User: The target is a type II toxin-antitoxin system mRNA interferase toxin, RelE/StbE family, from Bacteria candidate phyla.

Target sequence: MQVSFSPQFIRLFRKLPSALQEEALEKIEVFKDASNHQQLKVHKLKGELKNCYSFSVNYQYRILFLYFDKRKTEAVLLTVGDHDVYRGQ

Starting nanobody: QVQLVESGGGMVQPGGSLRLSCAASGFISDILFMSWVRRAPGKGPEWVSTIRLKSGTKNYADSVKGRFTISRDNAKNTLYLQMNSLKPEDTALYYCAAITARGLEIHWGQGTQVTVSS

In silico complex, binder last:
């Protein structure tokens, strides 16, 4: 699958510590293969963000994204963060 | 750099129709596909429809399938969304998006408001 980056995602990613940036990039590569989505805990969000999805970078950090097609072959990364990922929309 | 400008939004009664436009300018030769995304009051973004520029392949979210039609006029570099049988739940700010080959970056328009109310 193809992954694209929003300007907000790039800005937030650049603020992460370098070790976390490397971990996020590794998990983004893992995410590109849909067979890995269960281990990344990909899931649809509820409430205000119910049309969005997230996957885990680690136990503390997640990436929020949106699919741009019904077959889920195109994903756009929107934000990265800990608990603030759900508030910084 | 790509610039996108949406238009065609407005107020319409349930069951009505609107046609949204998105004029693209700048480095448009790099665009791989264009999409419509909407944001209802108090909610996060929701993908609506995508067209791939090379193949012309079109995709729709289940919530709009059969009611909305995405199209593009290559001569005018303009993306359209024909919206029929509009419902109150279609009320949202509608954004045009373009994904370019270089950098796999998204470019967003400013959005056009659609309000479906009696």
């Amino acid at each position: 699958m193809q992954v694209s980056f929003s300007p907000q995602f790039i800005r937030l990613f650049r603020k992460l510590p370098s070790a976390l940036q490397e971990e996020a990039l590794e998990k983004i590569e893992v995410f590109k293969d849909a067979s890995n989505h269960q281990q990344l805990k990909v899931h649809k969000l509820k409430g205000e963000l119910k049309n969005c999805y997230s996957f885990s970078v680690n136990y503390q950090y997640r990436i929020l994204f949106l699919y741009f097609d019904k077959r889920k072959t195109e994903a756009v990364l929107l934000t990265v963060g800990d608990h603030d990922v759900y508030r910084g929309q | 750099q790509v610039q996108l400008v949406e238009s065609g939004g407005g107020m319409v009664q349930p069951g009505g129709s609107l046609r949204l436009s998105c004029a693209a300018s700048g480095f448009i030769s790099d665009i791989l596909f264009m999409s419509w995304v909407r944001r209802a009051p108090g909610k996060g973004p929701e993908w609506v429809s995508t067209i791939r520029l090379k193949s012309g392949t079109k995709n729709y979210a289940d919530s709009v399938k059969g009611r909305f039609t995405i199209s593009r006029d290559n001569a005018k570099n303009t993306l359209y969304l024909q919206m029929n049988s509009l419902k109150p739940e279609d009320t949202a700010l509608y954004y045009c998006a373009a994904i370019t080959a270089r950098g796999l970056e998204i470019h967003w328009g400013q959005g056009t408001q659609v309000t479906v109310s009696s």

All structures and outcomes here are computed predictions, with no experimental confirmation.

What does Leu32Tyr + Ile99Tyr + Leu104Met do to the nanobody?

Advisor: Leu32 in CDR1 grazes target Gln2. In CDR3, Ile99 rests against target Phe68, while Leu104 contacts target Gln2 and pairs backbones with target Phe5. The mutant ranks lower than the starting design, our reference. It has no reliable pose, so no single mutation can be blamed.

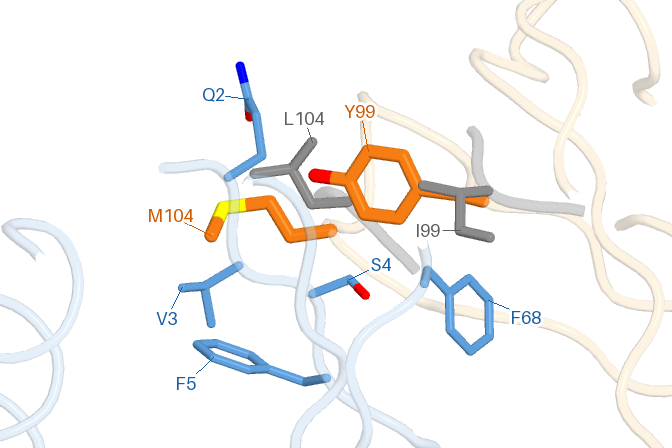
Leu104Met and Ile99Tyr near target Gln2, Phe5 and Phe68, with old side chains gray, new ones orange and target residues blue. The close-ups each come from a single predicted structure, whose polar contacts are dashed; only those that persist from model to model count as bonds in the text.

User: What about Arg52Thr + Glu105Val?

Advisor: Arg52 in CDR2 forms a salt bridge with target Glu74, and Glu105 in CDR3 brushes target Phe5 and Ile10. Predicted affinity falls. The new contacts are uncertain; threonine cannot keep the salt bridge, but either mutation could be responsible.

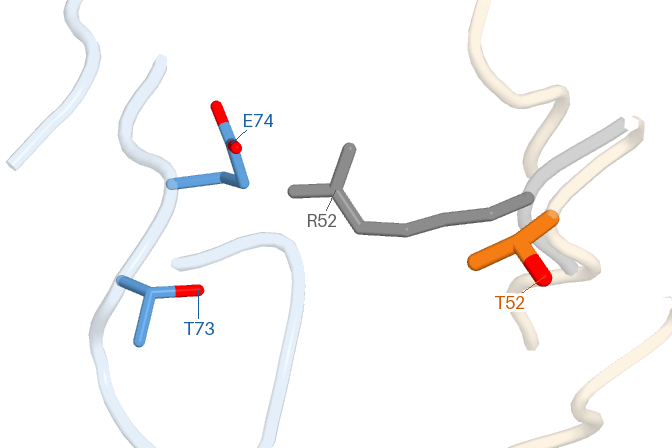
Arg52Thr beside target Thr73 and Glu74.

User: And Phe33Leu + Arg52Phe?

Advisor: Phe33 in CDR1 lies against target Phe68 and Glu74, the latter being the partner of binder Arg52. The pair is predicted to destabilize the complex. No dependable pose emerges, though leucine may cover that patch less well than a flat ring.

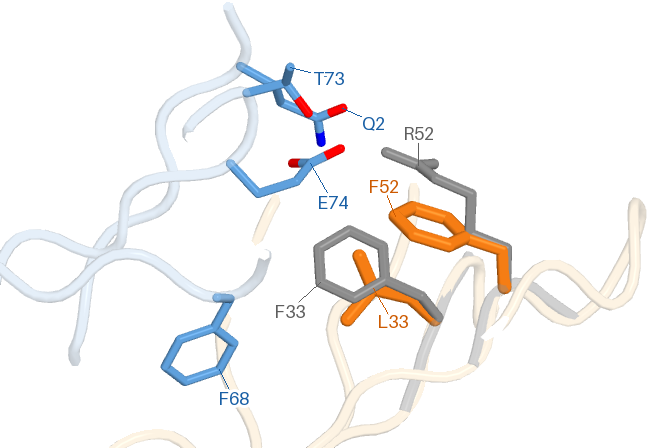
Arg52Phe and Phe33Leu, laid onto the earlier design's pose, near target Phe68 and Glu74.

User: What does Glu105Ser do alone?

Advisor: Binder Glu105 only skims target Phe5 and Ile10. The mutant ranks lower and cannot be placed with confidence. Such light contacts do not explain the loss.

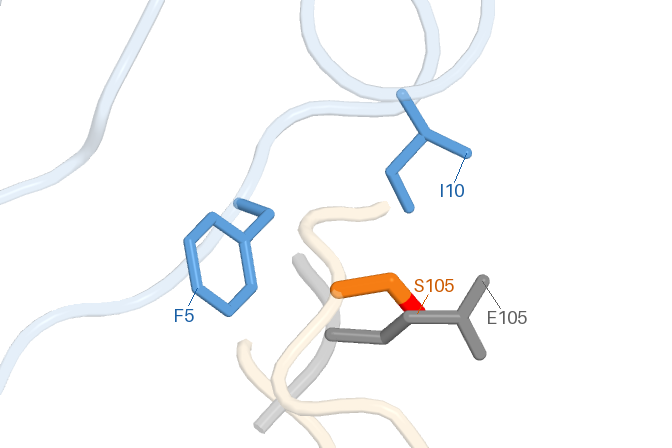
Glu105Ser beside target Phe5 and Ile10.

User: How does Thr50Phe fare?

Advisor: Thr50 in CDR2 hydrogen-bonds to the backbone of target Phe68. Predicted affinity falls, and the pose is uncertain. Phenylalanine lacks the hydroxyl and is much larger, so this spot probably suits a small polar side chain.

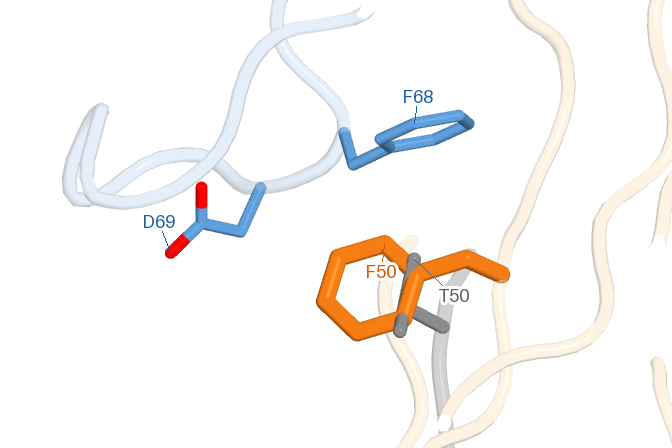
Thr50Phe beside target Phe68 and Asp69.

User: And Phe33Tyr + Ile106Trp?

Advisor: Binder Phe33 contacts target Phe68 and Glu74, and Ile106 in CDR3 sits on target Phe68 and Val76. This mutant ranks lower, with no trustworthy pose. Both mutations add bulk around the same target ring, which may crowd it.

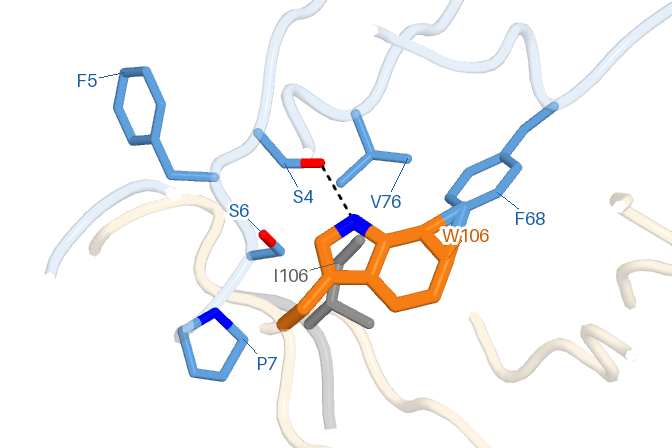
Ile106Trp near target Phe5, Phe68 and Val76.

User: What about Leu32Tyr + Ile99Val?

Advisor: Binder Leu32 scarcely reaches target Gln2, and binder Ile99 leans on target Phe68. Predicted affinity rises sharply, and this mutant becomes the reference. Binder Tyr32 lies against target Glu74 and hydrogen-bonds to it, while binder Val99 settles on target Ser4. Tyrosine plausibly helps by offering both a packing surface and a donor to the acidic residue. It also appeared in the first mutant, so its value may depend on what occupies binder positions 99 and 104. Neither mutation is tested alone.

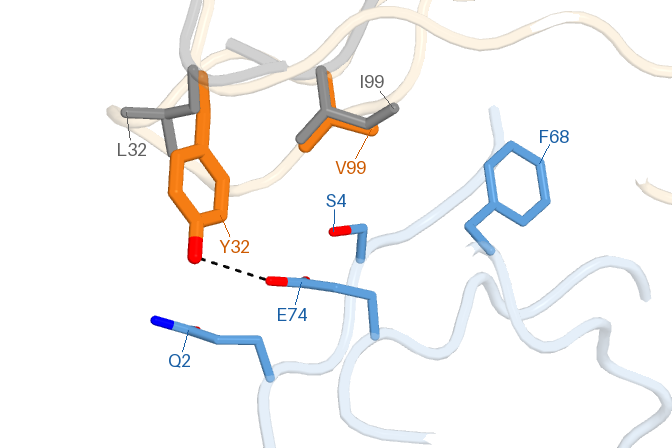
Leu32Tyr and Ile99Val with target Gln2, Ser4, Phe68 and Glu74.

User: What happens with Gly103Asn?

Advisor: Gly103 in CDR3 makes only glancing contact with target Phe5. The mutation is predicted to stabilize the complex and joins the reference. The asparagine has no persistent target partner, so contacts do not explain the gain; it might restrict a flexible loop.

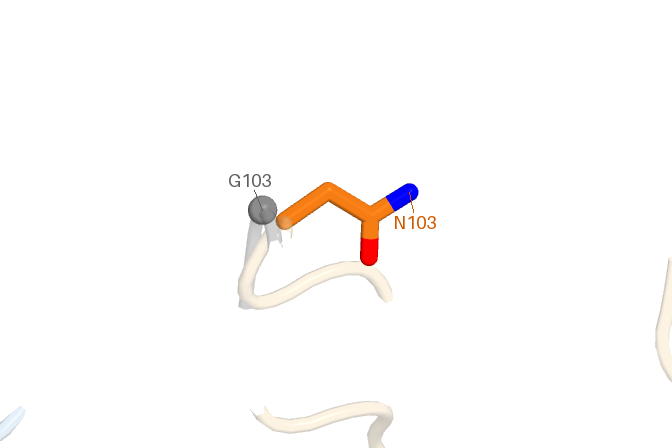
Gly103Asn, with no target residue close enough to be drawn.

User: And Tyr32Leu + Lys54Glu + Glu105Lys?

Advisor: Binder Tyr32 bonds to target Glu74, Lys54 in CDR2 has no steady partner, and binder Glu105 now rests on target Ile10. The mutant ranks far lower. Leucine merely grazes target Gln2, the new glutamate stays unengaged, and the new lysine skims target Phe5 and Pro7. Binder Arg52 also loses its links to target Asp69 and Thr73, and binder Lys65 approaches the like-charged target Lys70. Losing the tyrosine is a likely cause, though the charge reversals may contribute.

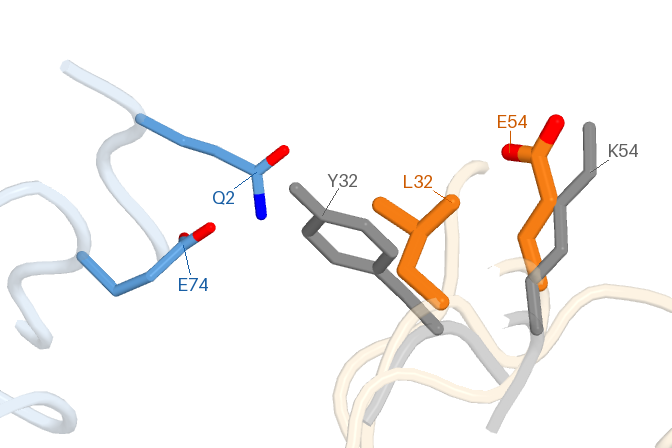
Tyr32Leu and Lys54Glu with target Gln2 and Glu74.

User: How about Ser35Thr + Arg52His + Val99Thr?

Advisor: Ser35 in CDR1 touches target Phe68, and binder Val99 touches target Ser4. Binder Arg52 forms salt bridges with target Asp69 and Glu74 and a hydrogen bond with target Thr73. Predicted affinity falls steeply. Binder Thr35 keeps its contact, but His52 disengages, Thr99 hardly reaches the target, and Tyr32 shifts from target Glu74 to Gln2. The combination seems to loosen the hold on the target's acidic patch.

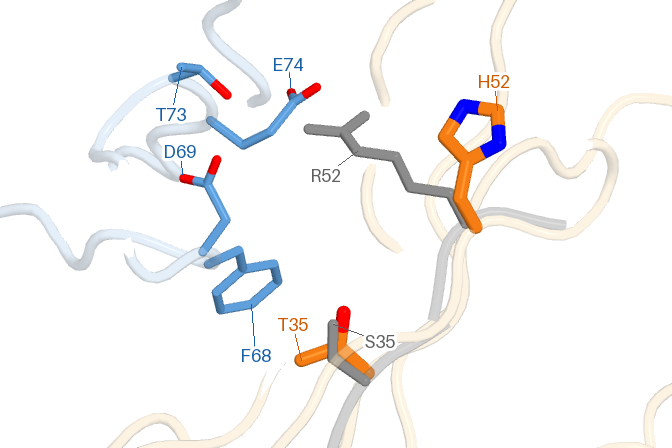
Arg52His and Ser35Thr near target Phe68, Asp69, Thr73 and Glu74.

User: What does Tyr32Leu + Ser55Asp + Thr57Lys do?

Advisor: Binder Tyr32 engages target Glu74, whereas Ser55 and Thr57 in CDR2 have no lasting contacts. The set is predicted to destabilize the complex greatly, leaving no reliable pose. Removing the tyrosine again accompanies a large loss, although two new charges confound the comparison.

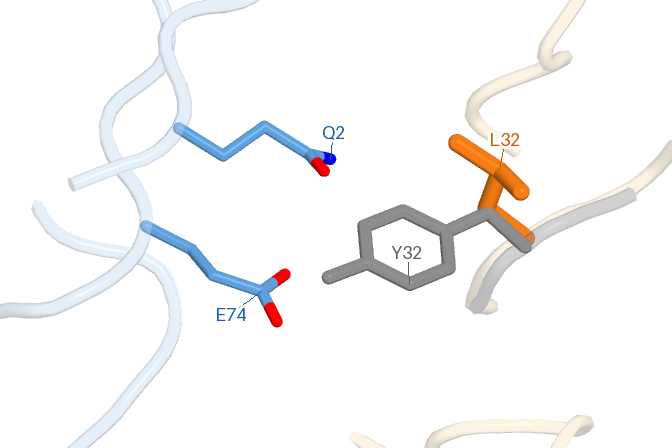
Tyr32Leu beside target Gln2 and Glu74.

User: And Ser35Val alone?

Advisor: Binder Ser35 sits against target Phe68. The mutant ranks much lower. Valine still touches that ring, but binder Tyr32 loses its packing against target Glu74, and binder Arg52 its hydrogen bond to target Thr73. A branched side chain may nudge its neighbours out of place, so matching a hydrophobic partner with a hydrophobic residue is not enough.

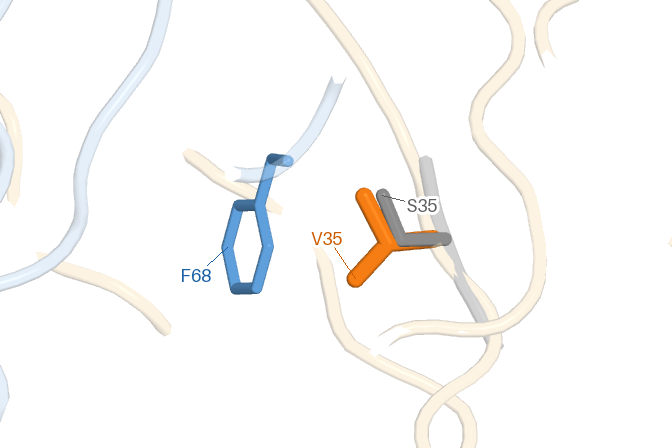
Ser35Val beside target Phe68.

User: What about Phe33Arg + Glu105Leu?

Advisor: Binder Phe33 covers target Phe68 and Glu74, and binder Glu105 meets target Ile10. Predicted affinity falls. Arginine keeps both contacts and adds a salt bridge to target Glu74, while leucine moves onto target Pro7. However, binder Tyr32 loses its hold on that glutamate, and binder Lys65 nears target Lys70. The new salt bridge may displace a more useful interaction.

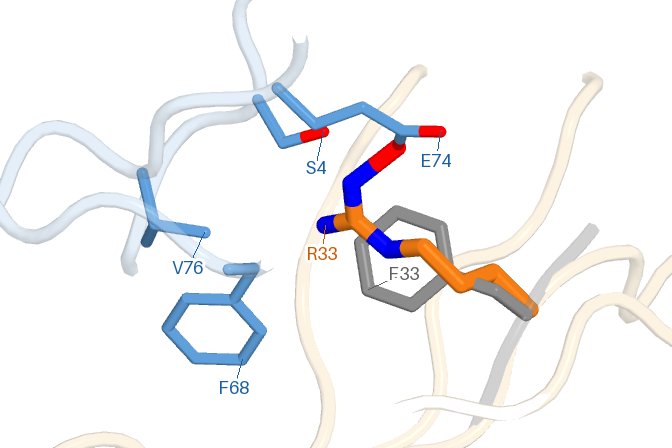
Phe33Arg among target Ser4, Phe68, Glu74 and Val76.

User: How does Ser35Phe + Leu104Thr + Ile106Trp fare?

Advisor: Binder Ser35 touches target Phe68. Binder Leu104 and Ile106 both pair backbones with target Phe5; the leucine also contacts target Gln2 and Ser4, and the isoleucine target Ser6, Phe68 and Val76. The mutant ranks far lower, and its placement is uncertain. Two large rings may overfill the space around target Phe68.

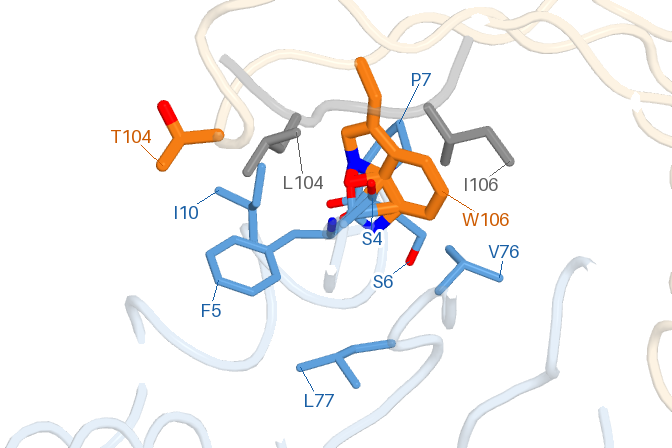
Ile106Trp and Leu104Thr near target Ser4, Phe5, Ser6 and Val76.

User: And Arg52Asn?

Advisor: Binder Arg52 reaches target Asp69, Thr73 and Glu74. The mutation is predicted to destabilize the complex. Asparagine makes no steady contact, probably because it is too short, and it has no charge to offer the acidic pair.

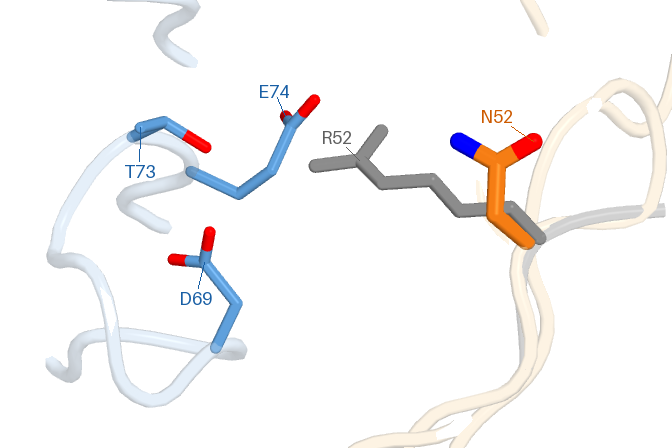
Arg52Asn with target Asp69, Thr73 and Glu74.

User: What happens with Tyr32Lys + Phe33Val?

Advisor: Both binder rings lie against target Glu74, and the phenylalanine also meets target Phe68. Predicted affinity falls sharply, with no dependable pose. A positive charge near the glutamate apparently cannot make up for two lost aromatic surfaces.

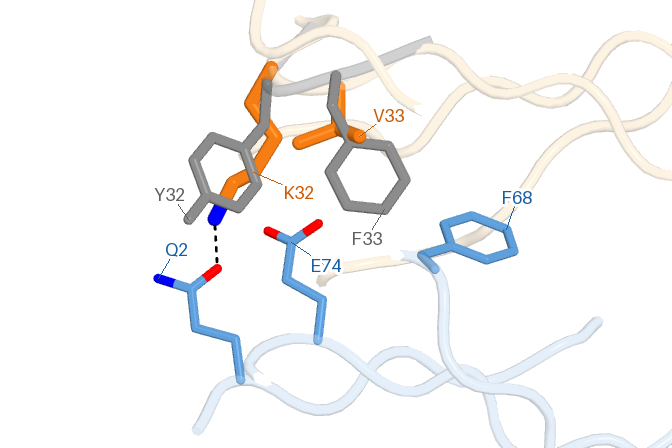
Tyr32Lys and Phe33Val near target Gln2, Phe68 and Glu74.

User: And Phe33Ile + Ala97Tyr?

Advisor: Binder Phe33 rests on target Phe68 and Glu74, while Ala97 in CDR3 just brushes target Phe68. This mutant ranks much lower and cannot be placed reliably. It may remove a ring where one fits and add another where there is little room.

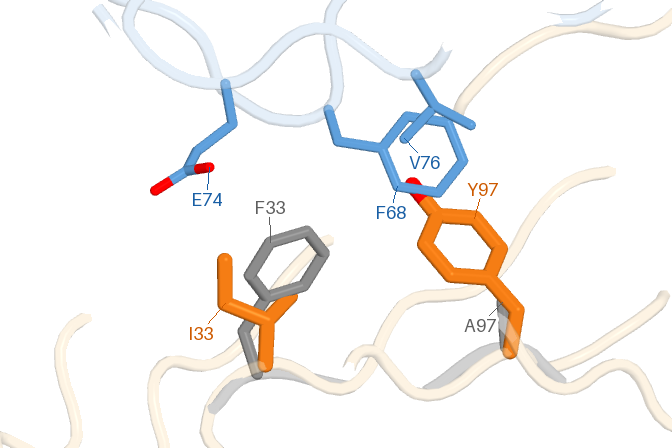
Phe33Ile and Ala97Tyr, laid onto the earlier design's pose, near target Phe68, Glu74 and Val76.

User: What about Ile28Thr + Arg52Met + Ser55Asn?

Advisor: Ile28 in CDR1 and Ser55 in CDR2 have no steady partners, while binder Arg52 bridges to target Asp69 and Glu74 and bonds to target Thr73. Predicted affinity rises, making this the reference. Methionine only grazes target Glu74, and the other two residues remain unengaged, so contacts do not explain the gain. Perhaps methionine keeps useful length without the cost of stripping water from a charge, or the other mutations outweigh a loss.

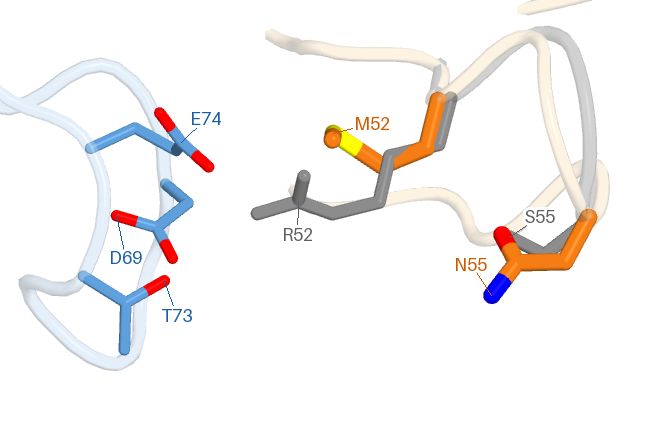
Arg52Met and Ser55Asn with target Asp69, Thr73 and Glu74.

User: How about Ser35Pro + Leu104Gly?

Advisor: Binder Ser35 touches target Phe68; binder Leu104 lies on target Gln2 and Ser4 and pairs backbones with target Phe5. The pair is predicted to destabilize the complex strongly. Proline keeps its contact and glycine keeps the backbone bond, but the leucine's packing is gone. Glycine may also loosen CDR3, and proline may distort its own strand.

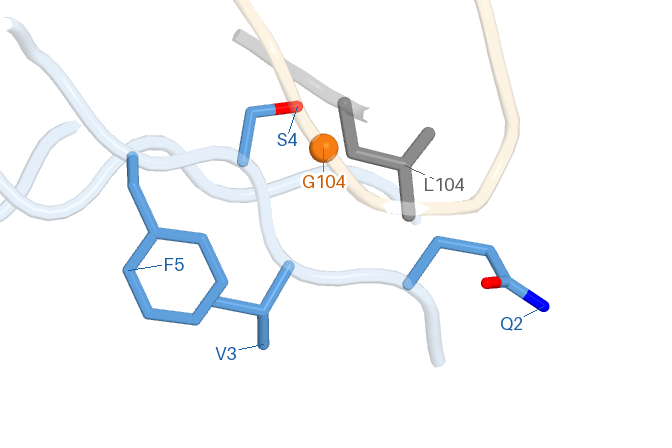
Leu104Gly beside target Gln2, Val3, Ser4 and Phe5.

User: Which design ranks highest overall?

Advisor: The one carrying Ile28Thr + Leu32Tyr + Arg52Met + Ser55Asn + Ile99Val + Gly103Asn. It ranks far above the start and has a confidently predicted interface.

Its sequence: QVQLVESGGGMVQPGGSLRLSCAASGFTSDIYFMSWVRRAPGKGPEWVSTIMLKNGTKNYADSVKGRFTISRDNAKNTLYLQMNSLKPEDTALYYCAAVTARNLEIHWGQGTQVTVSS

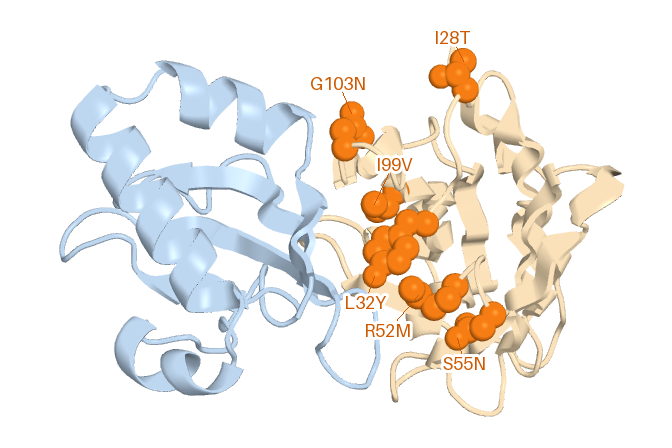
The whole final complex, with the target pale blue, the binder pale orange and side chains that differ from the start as orange spheres.

User: What does this target want from a binder?

Advisor: The predictions favor a snug enclosure of target Phe68 by binder Phe33, Ser35, Val37, Trp47 and Ile106, with binder Trp47 and Thr50 bonding to its backbone. Single mutations support small polar side chains at binder positions 35 and 50. Every mutant replacing binder Phe33 ranks lower, though each carries another change.

They also favor binder Tyr32 against target Glu74, together with a compact Val99 against target Ser4. Aliphatic residues at binder positions 104 and 106 pack along the target's first strand while their backbones pair with target Phe5. At the rim, binder Pro45 meets target Cys52 and Leu66, and binder Asp62 forms a salt bridge with target Lys70.

Binder position 52 appears to suit a long, flexible side chain, with charge optional. Asparagine at binder position 103 and glutamate at 105 are favored for less clear reasons. The predictions argue against adding bulk around target Phe68, removing the CDR1 rings, or gaining a salt bridge at the expense of the tyrosine's contacts.